Fitting a minibinder to a NUDIX protein

A phenylalanine on a strand of this NUDIX domain-containing protein from Bacillaceae offers its flat, oily ring to a 67-residue minibinder. Nothing here comes from a binding experiment: every structure and outcome is computed.

Target sequence: MIKVKALGLLFRELEMLVEAYYGKHSKGFGSYYRPLGGNIEVGEHSKETVVREFEEELGIDVNVNQYITCLENRFQIGEEWSHEMIQLYTVSFSEAKYYEKETYSFLEHDAVAKWISIKDVVDGNIHCYPNGLGTVLKRMTTQDK

Starting binder: NKEELRKEAVKEVLEKLKEFKKSGNYTKEEIGEEVYDIMEKVKGRLKKKDQVEINEELDKIVKEFLQ

That ring is target Phe29, and Glu29, Glu33 and Tyr36 of the binder's second helix rest against it. From the third helix, Lys48, Val52, Asn55, Glu56 and Asp59 meet nearby strands and a loop. Each step makes replacements in the working design, the best binder so far.

Q: What do Asn1Met and Asp37Lys do?

A: Predicted binding is much stronger, and both enter the working design. Neither the binder's first residue nor position 37 in helix 2 holds a target contact, before or after, but binder Met39 now leans on target Tyr22. The charge reversal may help indirectly, though the two effects cannot be separated.

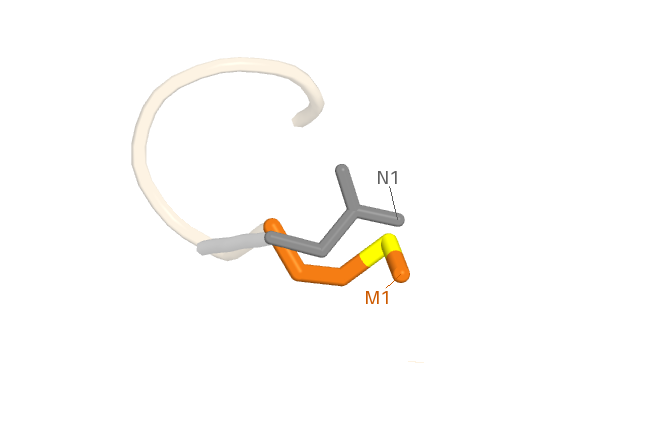
Asn1Met, with the old side chain gray and the new one orange; target residues, blue in close-ups, are too distant to appear here. These views use one predicted model apiece and draw its polar contacts as dashes; the text follows the consensus of the predictions, so the two can differ.

Q: How do Glu40Ser and Asn55Leu fare?

A: Computed binding goes down. Position 40 stays off the target, and leucine meets target Tyr22 as asparagine does. Although binder Val35 gains contact with that ring, Met39 loses it, Tyr36 leaves target Gly23, and Asp59 loses its hydrogen bond to the backbone of target Ser31. The losses probably outweigh the gain.

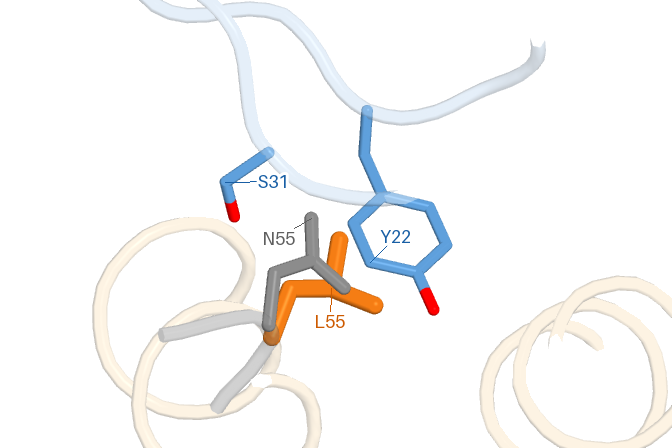
Asn55Leu with target Tyr22 and Ser31.

Q: What about Gly32Asn with Glu33Ile?

A: Predicted affinity decreases sharply. Beforehand, Gly32 grazes target Phe29 and Glu33 lies against it; afterward, the binder cannot be placed reliably. A side chain added where glycine has none might crowd the ring.

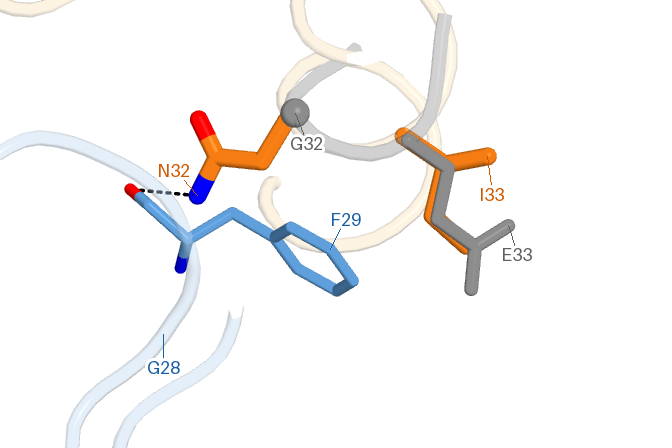
Glu33Ile and Gly32Asn with target Gly28 and Phe29.

Q: And Glu33Pro with Glu56Ala?

A: The pair is far inferior by the score, with no trustworthy binding arrangement. Alanine cannot reproduce Glu56's hydrogen bond to target Tyr33 or its salt bridge to target Lys114, and proline may distort helix 2 beside target Phe29.

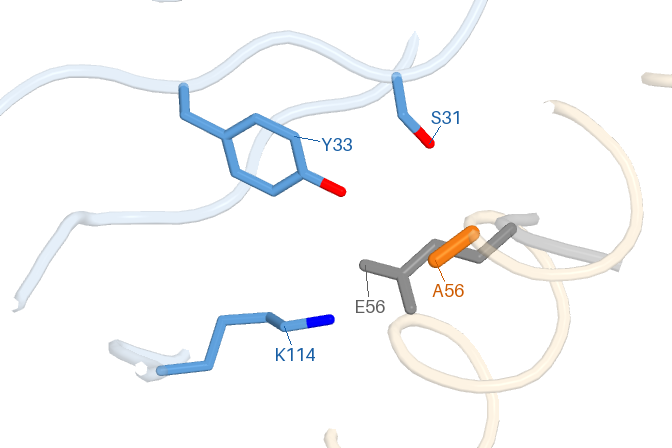
Glu56Ala with target Ser31, Tyr33 and Lys114.

Q: What follows from Ala9Val and Val35Pro?

A: Computed binding goes up greatly, and the working design takes both. Position 9 in helix 1 has no steady target contact, and proline, like valine, only brushes target Tyr22. Binder Tyr36 regains its starting contact with target Phe29. Proline restricts the backbone and may adjust helix 2, but the contacts explain little of this gain.

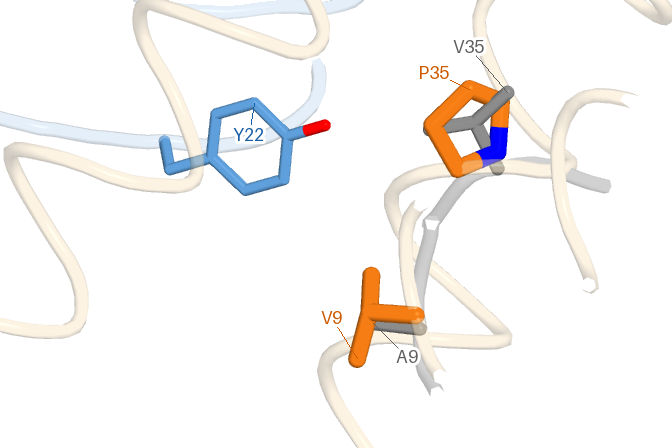
Val35Pro and Ala9Val with target Tyr22.

Q: What happens with Lys48Arg and Glu56Ala?

A: Predicted binding is much weaker. Arginine keeps lysine's contacts with target Asp110, Ala111 and Val112 and adds a hydrogen bond to the backbone of target Ala20. Alanine, however, gives up the links to target Tyr33 and Lys114 and merely skims Ser31, which seems the likelier cause.

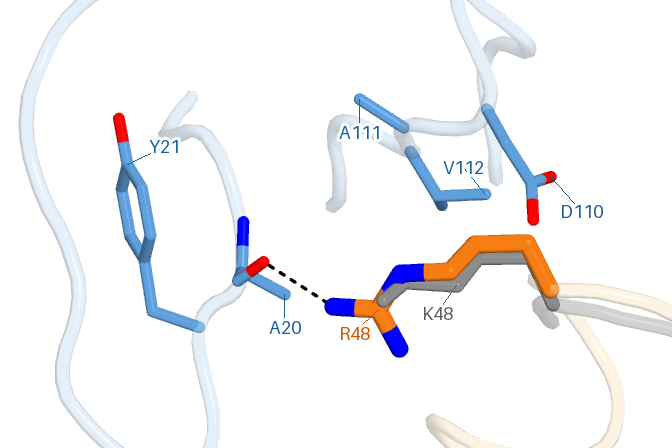
Lys48Arg with target Ala20, Tyr21, Asp110, Ala111 and Val112.

Q: How about Glu33His and Lys63Glu?

A: Predicted affinity decreases. Histidine still lies on target Phe29, and position 63 stays at the fringe of target Asn125. Both replacements alter charge, but the contacts offer no explanation.

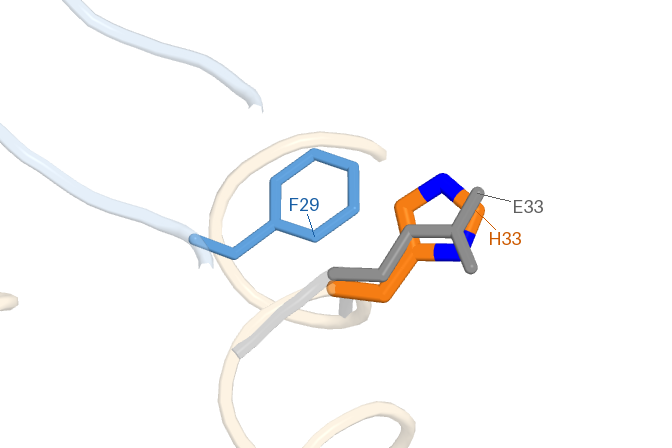
Glu33His with target Phe29.

Q: What comes of Glu33Trp and Asp59Asn?

A: Computed binding goes down steeply. Tryptophan stays on target Phe29. Asparagine touches target Gly30 and keeps the hydrogen bond to the backbone of Ser31, but loses the one to its hydroxyl, which may prefer a charged acceptor. Binder Glu29, Tyr36 and Met39 also part from target Phe29, Gly23 and Tyr22, respectively.

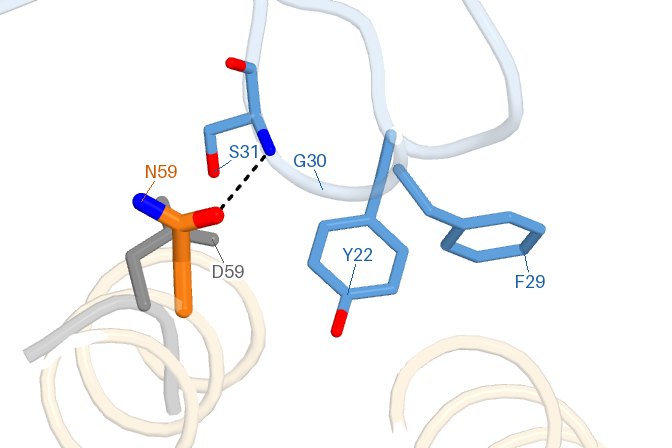
Asp59Asn with target Tyr22, Phe29, Gly30 and Ser31.

Q: Where do Glu29Phe and Glu33Asn lead?

A: The result is far inferior by the score. Both new side chains touch target Phe29, as the glutamates do, so the drop is unexplained. Setting one aromatic ring beside another does not guarantee a gain.

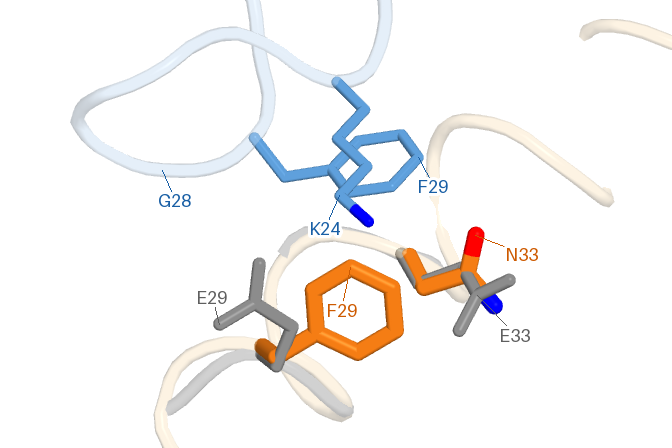
Glu29Phe and Glu33Asn with target Lys24, Gly28 and Phe29.

Q: What do Glu29Trp and Lys63Tyr bring?

A: Predicted binding is weaker. The large tryptophan spreads beyond target Phe29 to Lys24, Lys27 and Gly28, while position 63 loses its faint touch on target Asn125. Removing a negative charge near target lysines may cost more than the extra packing returns.

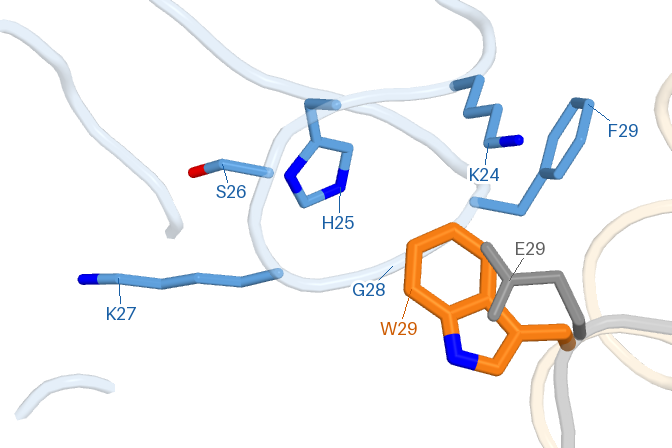
Glu29Trp with target Lys24, His25, Ser26, Lys27, Gly28 and Phe29.

Q: What if Glu33His accompanies Asp59Glu?

A: Computed binding goes down. Histidine remains on target Phe29 and the longer acid keeps the hydrogen bonds to target Ser31, but the binder shifts, perhaps to fit that length. It gains hydrogen bonds to target Tyr22 and Asp110, while its Glu29 leaves target Phe29 and its Lys48 leaves target Ala111 and Val112.

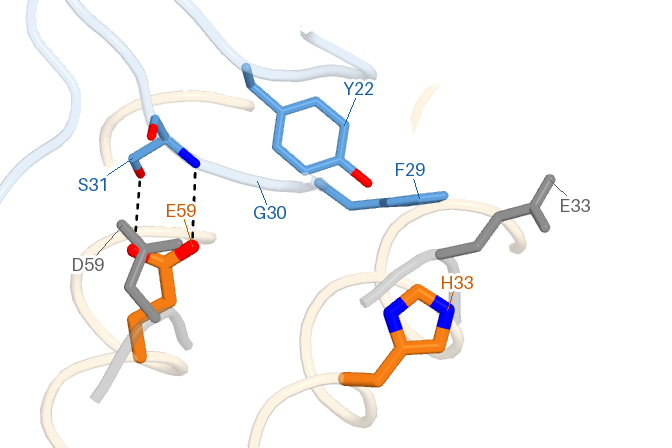
Asp59Glu and Glu33His with target Tyr22, Phe29, Gly30 and Ser31.

Q: How do Glu29Pro and Glu33Asp compare?

A: Predicted affinity decreases greatly. Aspartate still reaches target Phe29, but proline hardly does. Both have less reach than glutamate, so they plausibly cover the ring less well.

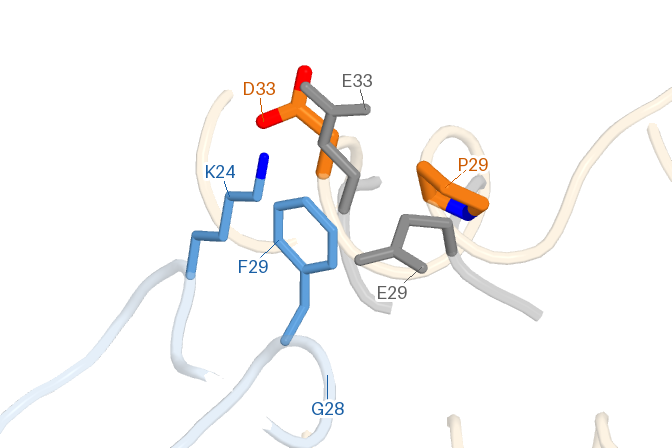
Glu29Pro and Glu33Asp with target Lys24, Gly28 and Phe29.

Q: What is the effect of Glu33Gln and Lys48Met?

A: This design is inferior by the score. Glutamine retains target Phe29, and methionine retains target Asp110, Ala111 and Val112. Each roughly preserves shape while removing charge, so lost attraction between binder Lys48 and target Asp110 is one possible reason.

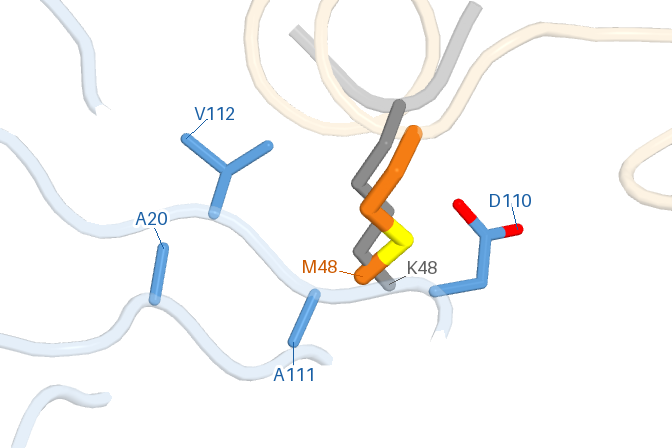
Lys48Met with target Ala20, Asp110, Ala111 and Val112.

Q: And Glu30Ile with Pro35Val?

A: Predicted binding is far weaker. Position 30 remains off the target and position 35 still just brushes target Tyr22, but binder Met39 loses that ring. This fits a useful shaping role for Pro35, although the isoleucine could also be responsible.

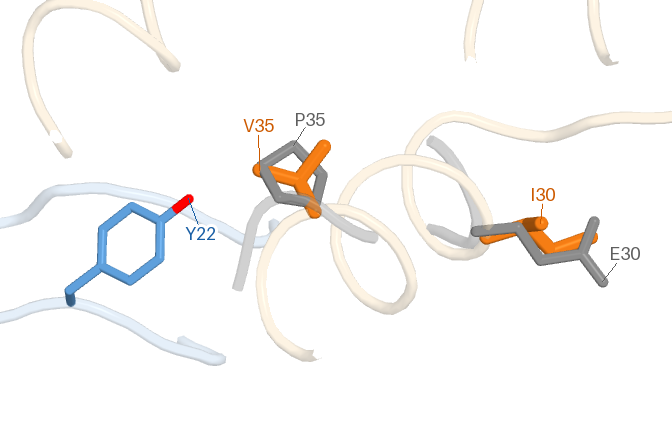
Pro35Val and Glu30Ile with target Tyr22.

Q: What happens with Glu29Leu and Asn55Tyr?

A: Computed binding goes down a long way. Leucine keeps the contact with target Phe29, and tyrosine the one with target Tyr22. Binder Lys63 gains a hydrogen bond to the backbone of target Asn125, but Met39 leaves target Tyr22 and Asp59 loses the hydroxyl of target Ser31. Similar losses accompany Asn55Leu, suggesting that bulkier, oilier residues here disturb their neighbours.

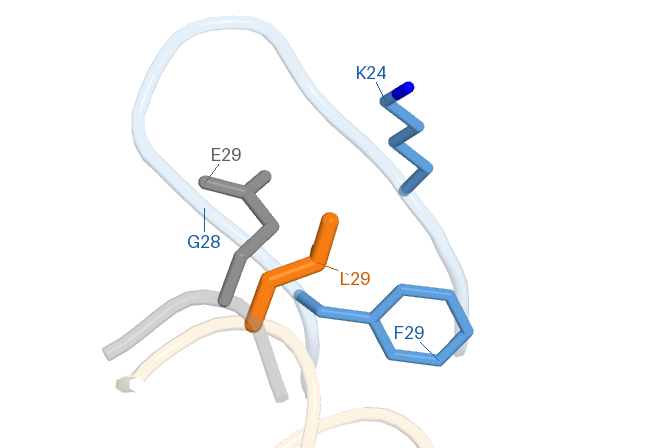
Glu29Leu with target Lys24, Gly28 and Phe29.

Q: How do Tyr36Arg and Glu56Asp fare?

A: Predicted affinity decreases sharply, and the binder's placement becomes uncertain. Arginine removes the ring that spans target Tyr22, Gly23 and Phe29, while aspartate may be too short for target Tyr33 and Lys114. Either could account for the result.

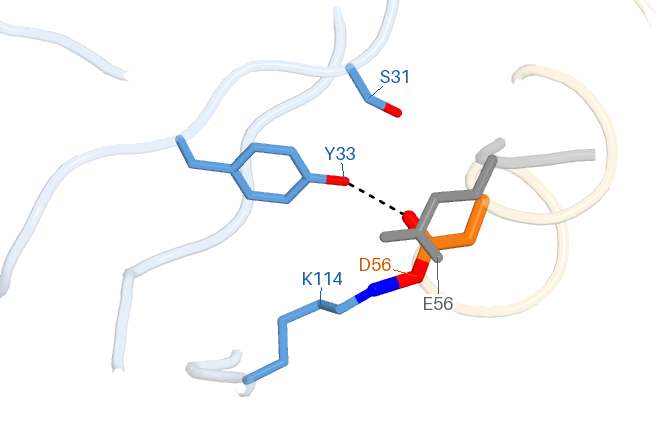
Glu56Asp with target Ser31, Tyr33 and Lys114.

Q: What about Val52Glu and Leu58Trp?

A: The pair is far inferior by the score and yields no dependable complex. Val52 normally sits on target Ala20, a nonpolar spot where burying a charge is likely costly. Leu58 only grazes target Tyr22, and tryptophan may not fit in its place.

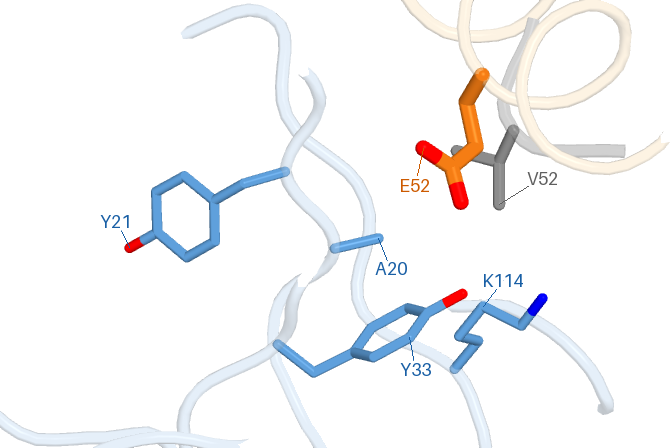
Val52Glu with target Ala20, Tyr21, Tyr33 and Lys114.

Q: What do Glu33Tyr and Lys49Gln do?

A: Predicted binding is about the same, so the working design stands. Tyrosine takes over the contact with target Phe29. Lys49 skims target Thr103 and Val112, whereas glutamine rests on Thr103 and hydrogen bonds to it. Both replacements may be neutral, or their effects may cancel.

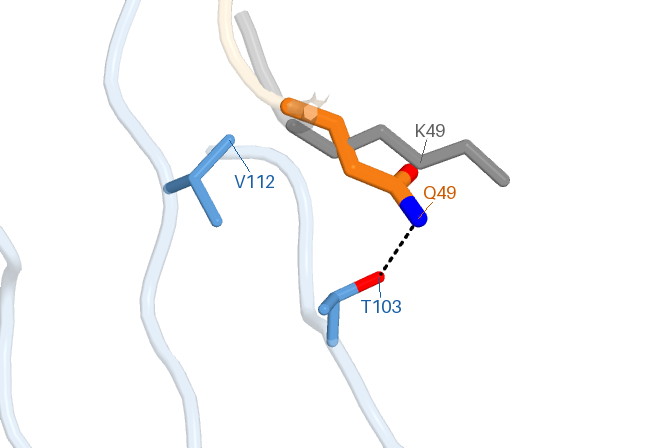
Lys49Gln with target Thr103 and Val112.

The best design overall carries Asn1Met, Ala9Val, Val35Pro and Asp37Lys, and its predicted binding is much stronger than that of the starting binder.

Final binder: MKEELRKEVVKEVLEKLKEFKKSGNYTKEEIGEEPYKIMEKVKGRLKKKDQVEINEELDKIVKEFLQ

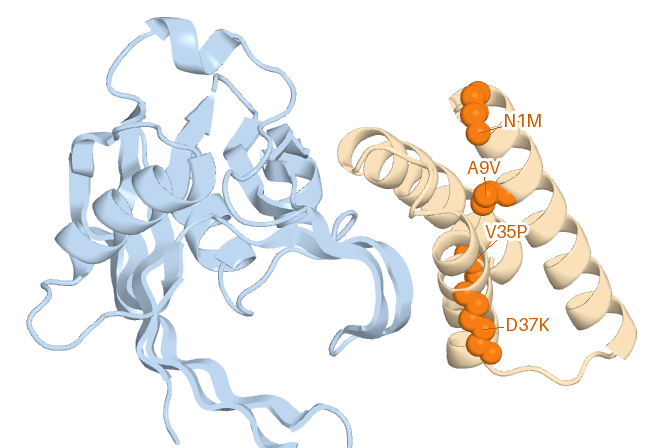
The whole final complex, with the target pale blue, the binder pale orange and side chains that differ from the start as orange spheres.

Since replacements come in pairs, the preference at any one position is an inference. On binder helix 2, the predictions favor Tyr36 across target Tyr22, Gly23 and Phe29, nonpolar Met39 on target Tyr22, and glutamates at 29 and 33 against target Phe29, with tyrosine possibly tolerated at 33. On helix 3, they favor positive Lys48 beside target Asp110, small nonpolar Val52 on target Ala20 and compact Asn55 on target Tyr22. Acid length appears to matter too: Glu56 for target Tyr33 and Lys114, and Asp59 for target Ser31.

The predictions disfavor designs that shorten binder residue 56, neutralize or lengthen 59, charge 52, enlarge 32 or 55, or trade Glu29 for a nonpolar residue. They favor leaving the direct contacts intact and supporting them with Met1, Val9, Pro35 and Lys37, which scarcely touch the target themselves.